Side-chain swaps in a minibinder against a bacterial thioredoxin-like fold protein

The target is a bacterial thioredoxin-like fold domain-containing protein.

Target sequence: MKIELFRTILCPRCLFVSRILKKIVADSPHLELETIEVATNLTQTRQAGIKTVPAIRIGNDVLTGIILTPRMIRRFIDQHLPDDAAGQNRPGH

Starting minibinder sequence: PHYSESDINFLAEIFGGMSPRMLYNDFEFFAKRFVREGEGAEEKTKLAYRVFLRNLKRKGAKKEIRKLKKLFKKTIKKINQ

Computed backbone of the complex, before any changes:
Amino acid sequence: MKIELFRTILCPRCLFVSRILKKIVADSPHLELETIEVATNLTQTRQAGIKTVPAIRIGNDVLTGIILTPRMIRRFIDQHLPDDAAGQNRPGH
Amino acid sequence: PHYSESDINFLAEIFGGMSPRMLYNDFEFFAKRFVREGEGAEEKTKLAYRVFLRNLKRKGAKKEIRKLKKLFKKTIKKINQ
């Protein structure tokens, strides 16, 4: 499951969110993290409908806010995990 | 990269929920980091200044604007030494 983090170097709170996401992804081999620098990807950011940072996107759903807590981030990721997320990427037996 | 007025407005809106104090503190945090960077430090500082100044002006935050201008001039002077 791909997780996208929209952030910018102008945002110290984005560093905290980035650290949390990197740890979660490192502990879960079925998760992937892509980081998008907003200041150099304005078109992509506009097309995604991102209106504040940090913003975490999974599919078409976005979690965003001035302050994103670890609990908010983990809940958002958990809500997007299918029952067999790890199993879907496995070949048949 | 060249940022249009529309681009600066978009970036300022991304920080629109932040208080004047948070905006100043964010700029101060990055100004210290930009001074230590080599290539691109001045351009990054100018971008941050344009974005945060736009936001503070929208909020009417005269005190924070004055502080931001002082810090910006100091930061640019240090980068160019």

All structures and binding outcomes described here are computed predictions rather than measurements.

Q: The starting design is the first template, the best design so far against which a variant is judged. Its D26, in helix 2, rests against target P12 and forms a salt bridge with target R13. What does the swap D26H do?

A: Predicted affinity falls sharply, and the variant cannot be placed reliably on the target. Histidine lacks aspartate's negative charge, so the likely cause is the loss of the pairing with target R13.

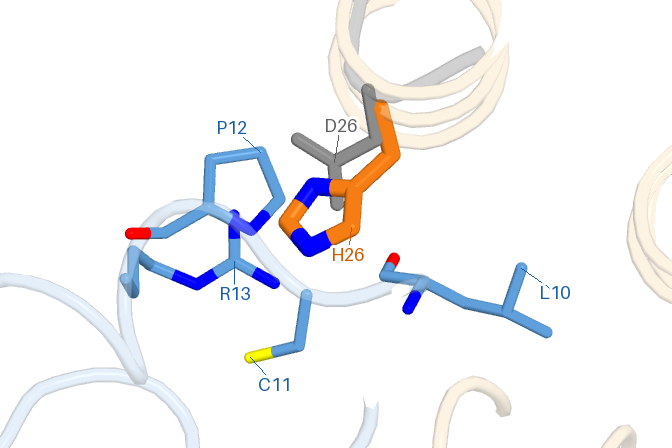
D26H laid onto the template's pose, with the old side chain in gray, the new one in orange and target L10, C11, P12 and R13 in blue. In every panel, a dashed line is a polar contact in that particular model; only those that persist from model to model count as bonds in the text.

Q: Binder Y3, in the loop before helix 1, hydrogen bonds to the backbone of target A39 and leans on target L42. How does Y3V fare?

A: Predicted binding is weaker, and the bound arrangement is uncertain. Valine is short and has no hydroxyl group, so it probably cannot replace either tyrosine's reach or its hydrogen bond.

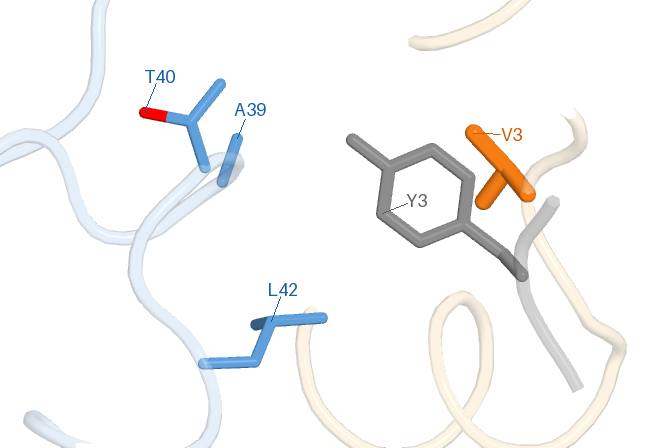
Y3V with target A39, T40 and L42.

Q: L47, in the binder's helix 3, only grazes target A39. What follows from L47I?

A: The predicted effect is negative, and there is no dependable pose to explain it. Isoleucine branches closer to the backbone than leucine, which may disturb how helix 3 fits within the binder.

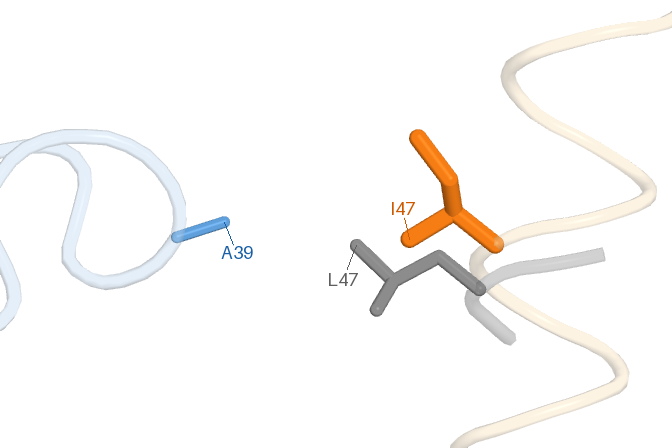
L47I with target A39.

Q: Binder F30, in helix 2, lies across target I9, L10, C11 and P12. What happens with F30W?

A: Predicted affinity is about the same, and the template keeps F30. Tryptophan retains those contacts, reaches target L15 and hydrogen bonds to the backbone of target I9 and L10. Binder F34 loses its contact with target I9, however, so the larger ring may gain its contacts at a neighbor's expense.

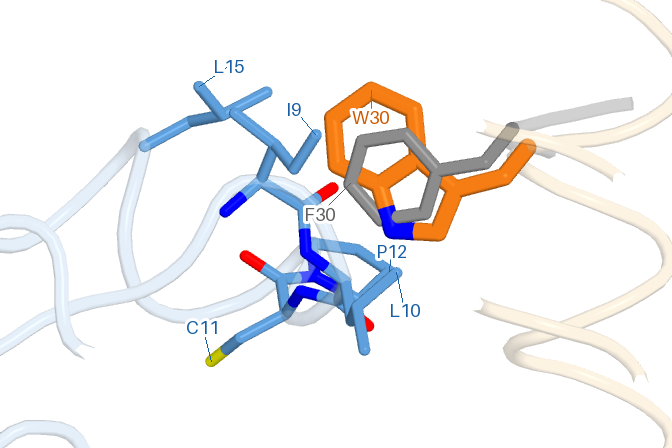
F30W with target I9, L10, C11, P12 and L15.

Q: Binder E13, in helix 1, makes only glancing contact with target K51. What is the effect of E13W?

A: Predicted affinity falls. Tryptophan engages target K51 no more than glutamate does, and the salt bridge between binder D7 and target R46 disappears. The cost may be indirect, with the added bulk or lost charge unsettling helix 1.

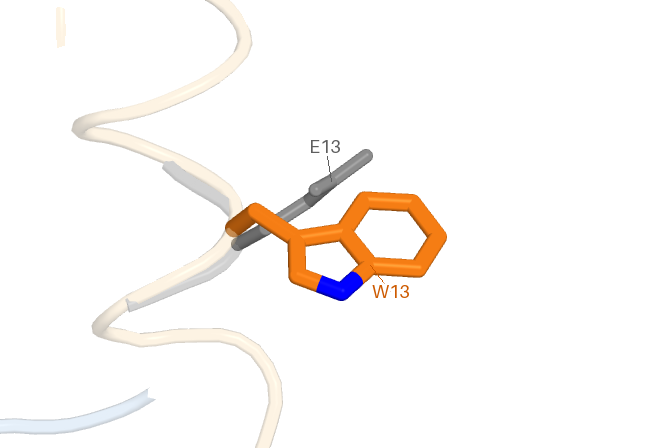
E13W, with no target residue near enough to be drawn.

Q: This step combines F30W with V51L. Binder F30 covers target I9 through P12, while binder V51, in helix 3, touches target L10. How does the pair do?

A: Predicted binding is essentially unchanged, and neither swap is kept. Binder W30 makes the same contacts as it does alone. Binder L51 scarcely meets target L10, but binder F34 and A48 now touch it, while binder F15 loses target C11. Since F30W alone is also neutral, V51L seems to redistribute the packing without improving it.

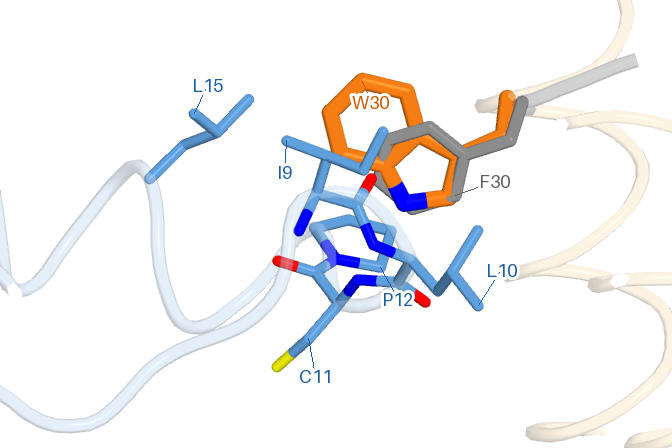
F30W, from the pair with V51L, with target I9, L10, C11, P12 and L15.

Q: Binder Y3 contacts target A39 and L42, and binder V51 sits against target L10. What if Y3L and V51I are made together?

A: The predicted effect is negative, and the binder's position on the target becomes unclear. Losing tyrosine's hydrogen bond is a plausible cause, but this step cannot separate the two swaps.

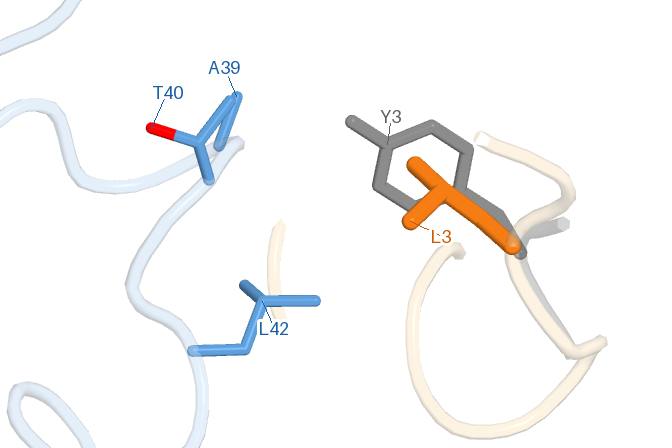
Y3L, from the pair with V51I, with target A39, T40 and L42.

Q: Y3L now comes with M18W. Binder Y3 meets target A39 and L42, and binder M18, in the loop after helix 1, lies against target R13 and I66. What is the result?

A: Predicted binding is weaker, again without a trustworthy pose. Tryptophan might fit poorly where flexible methionine sits, but the loss of tyrosine could be enough to account for the result.

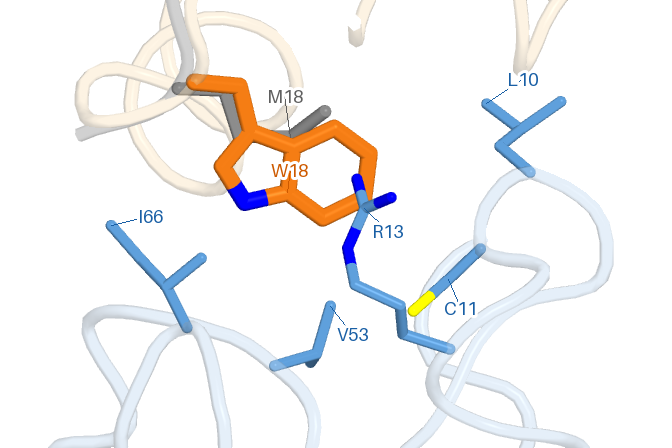
M18W, from the pair with Y3L, with target L10, C11, R13, V53 and I66.

Q: What does Y3L do alone, replacing the tyrosine that bonds to the backbone of target A39 and touches target L42?

A: Predicted affinity falls. Leucine only brushes those two target residues and makes no hydrogen bond, which suggests that hydrophobic character is not enough here. This swap could explain both preceding results, so neither V51I nor M18W is shown to be harmful in itself.

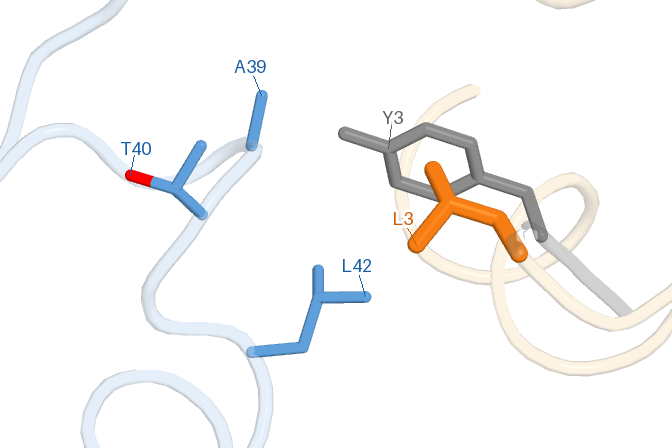
Y3L with target A39, T40 and L42.

Q: Binder E13 lies at the edge of contact with target K51, and binder R33, in helix 2, has no consistent target partner. What comes of E13D together with R33N?

A: Predicted affinity rises, and this variant becomes the template. Binder D13 still only skims target K51 and binder N33 has no consistent partner, so the contacts do not explain the gain. Removing a positive charge from helix 2, which faces target R13, might help, but neither swap can be credited separately.

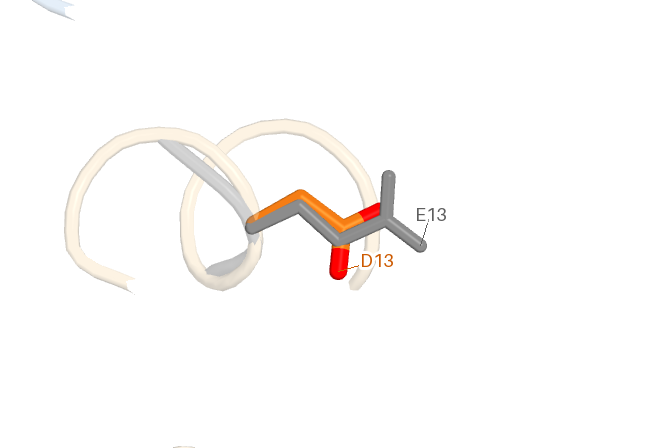
E13D, from the pair with R33N, with no target residue near enough to be drawn.

Q: In the template carrying D13 and N33, binder L47 rests against target L10. How does L47R fare?

A: The predicted effect is strongly negative, and no reliable complex emerges. Arginine would bring a charge into hydrophobic packing around target L10, which is probably costly. Together with L47I, this suggests that both leucine's shape and its nonpolar character matter.

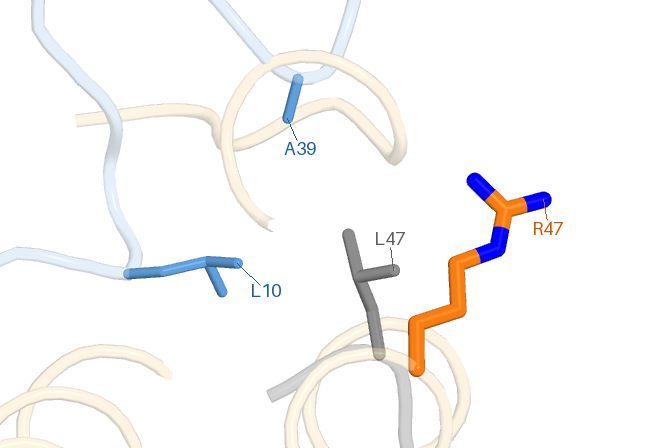
L47R laid onto the template's pose, with target L10 and A39.

Q: Binder Y3 now packs against both target A39 and L42, and still hydrogen bonds to the A39 backbone. What happens with Y3Q?

A: Predicted binding is weaker. Glutamine makes no lasting contact with the target, and binder L47 loses target L10. Although glutamine can donate a hydrogen bond, it is flexible and offers little packing surface. The results for valine, leucine and glutamine suggest that this site favors a rigid ring and a donor in one side chain.

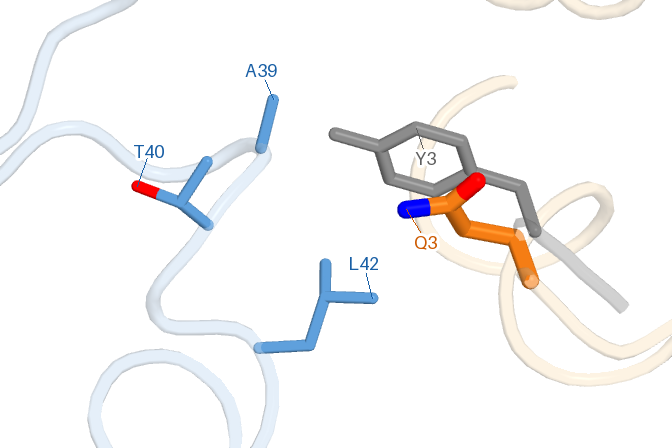
Y3Q with target A39, T40 and L42.

Q: F10, in the binder's helix 1, lies against L42, T45 and R46 on a target helix. What does F10E do?

A: Predicted affinity falls. Glutamate keeps target L42 and forms a salt bridge with target R46, but binder D7 loses its own bridge to that arginine. Binder Y3 also loses packing, while binder L11 and F15 gain some. The new charge pair apparently just replaces an existing one, at the price of the ring's broad contact.

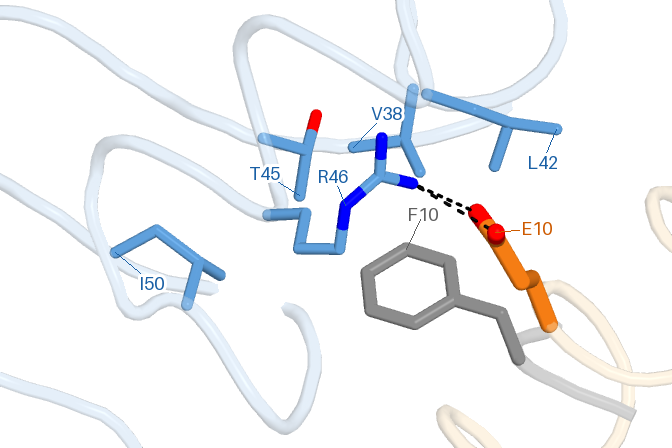
F10E with target V38, L42, T45, R46 and I50.

Q: And what does F10R do to the same binder position, where the ring covers target L42, T45 and R46?

A: Predicted binding is much weaker. Arginine still touches target L42 but puts its positive charge near target R46. The bridge from binder D7 is lost, as is binder Y3's packing against target L42, though binder L11 gains target A39. Both swaps at position 10 remove the ring, and charge repulsion probably explains why this one costs more.

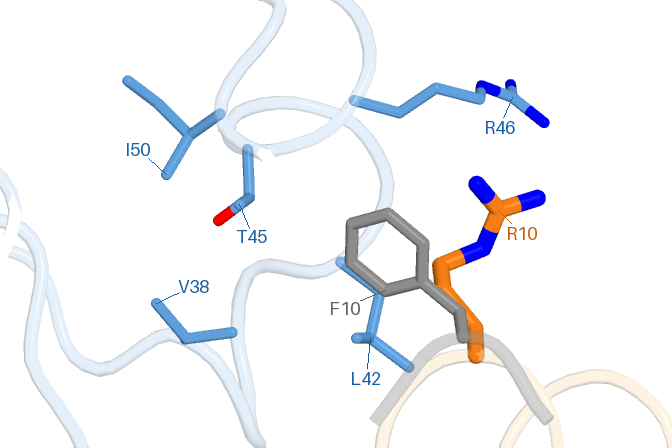
F10R with target V38, L42, T45, R46 and I50.

Q: Binder I14, in helix 1, touches T52 and V53 in a target loop. What is the effect of I14L?

A: The predicted effect is positive, and L14 joins D13 and N33 in the template. Leucine keeps both contacts and adds target I50 and K51, while binder F15 gains target V53. The two side chains are the same size, so the gain likely comes from shape: branching farther from the backbone seems to let leucine lie along more of the loop.

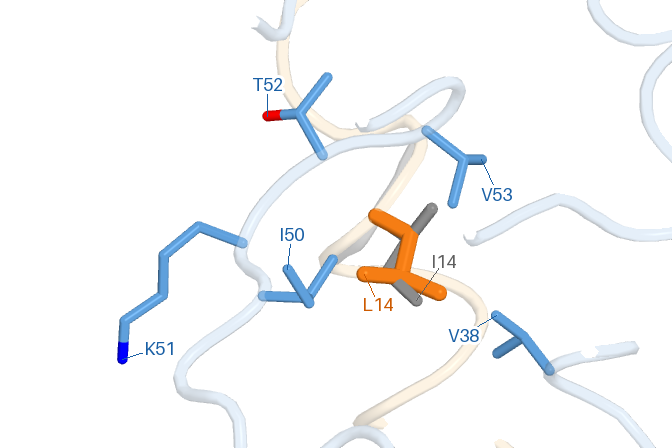
I14L with target V38, I50, K51, T52 and V53.

Q: Binder G17, in the loop between helices 1 and 2, hardly reaches target I66. What follows from G17M?

A: Predicted affinity holds about level, and G17 stays. Methionine does settle against target I66. Perhaps this contact is too exposed to add much, or its benefit is offset by losing glycine's backbone freedom in the loop.

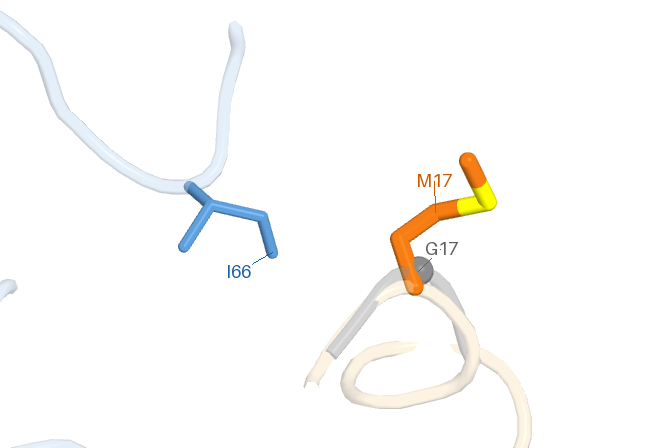
G17M with target I66.

Q: Binder D7, in helix 1, touches target L42 and forms a salt bridge with target R46. How does D7T fare?

A: Predicted affinity falls steeply. Threonine keeps the contact with target L42 but cannot form the bridge, and binder Y3 loses both its hydrogen bond and its packing. New contacts from binder L11, L14 and F30 do not make up for this. The charge pair probably helps hold this end of helix 1, and the nearby tyrosine, in place.

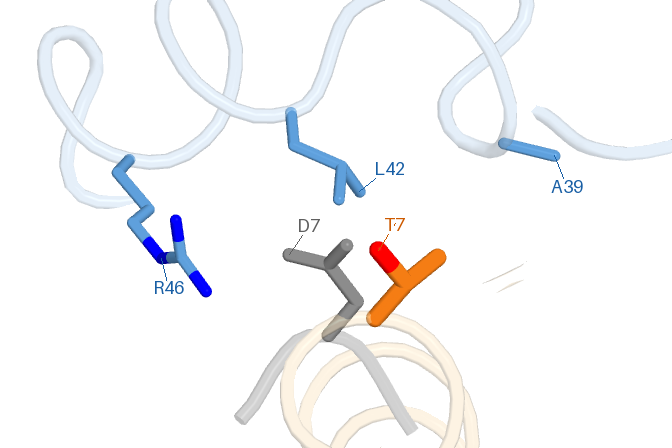
D7T with target A39, L42 and R46.

Q: In the current template, binder F30 lies against target I9 and L10. What happens with F30N?

A: Predicted binding is stronger, and N30 enters the template. Asparagine hydrogen bonds to the backbone of target L10 and touches target L10 and P12. Tryptophan also bonds to this backbone, on an earlier template, without a net gain. The advantage may therefore lie in making the bond with a compact side chain that leaves binder F34 against target I9.

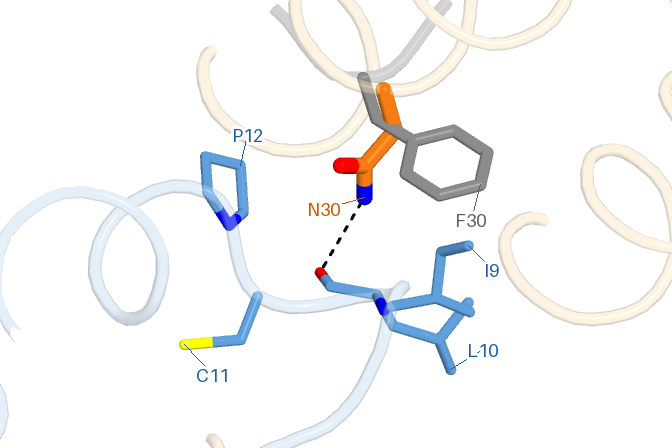
F30N with target I9, L10, C11 and P12.

Q: Binder F52, in helix 3, now has only marginal contact with target L10. What does F52V do?

A: The predicted effect is roughly neutral, and the template keeps F52. Valine has no stable contact with the target, and binder F34 loses target I9. The ring at position 52 seems to contribute little in this template, and the F34 contact appears dispensable here too.

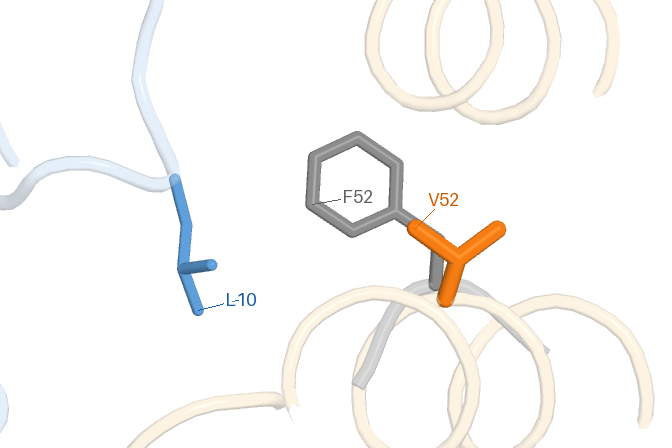
F52V with target L10.

The best design in the series carries E13D, I14L, F30N and R33N. Its predicted binding is far stronger than that of the starting design, and its interface is modelled with confidence.

Final sequence: PHYSESDINFLADLFGGMSPRMLYNDFEFNAKNFVREGEGAEEKTKLAYRVFLRNLKRKGAKKEIRKLKKLFKKTIKKINQ

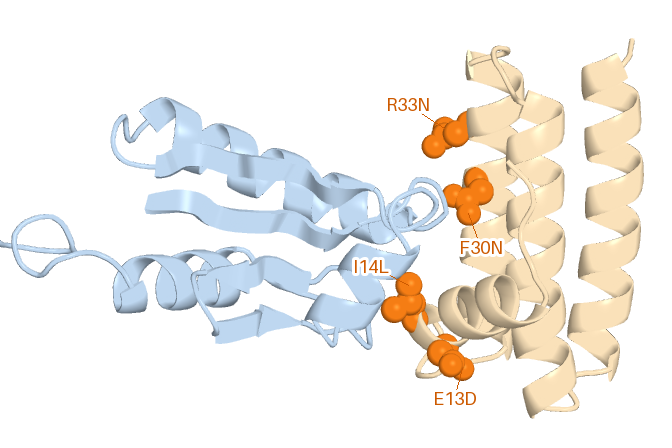
The whole final complex, with the target in pale blue, the binder in pale orange and the side chains that differ from the start as orange spheres.

The predictions favor a binder that meets two target arginines with acidic side chains: binder D7 for target R46, and binder D26 for target R13. Around target L42 they favor aromatic rings, with binder F10 spread over the helix and binder Y3 also bonding to the backbone of target A39. Leucine at binder position 14 suits the target loop from I50 to V53.

Around target L10, the predictions favor a small hydrogen-bonding side chain at binder position 30, with hydrophobic packing from binder F15, L47 and V51. Binder D13 and N33 are favored as a pair, for reasons the contacts leave open.

The swaps to avoid, as modelled, are those that remove the charge at binder position 7 or 26, give up the ring at 3 or 10, put tryptophan at 13 or isoleucine at 47, or place a positive charge at 10 or 47. Extra bulk at binder position 17 or 30 adds contacts without raising predicted affinity.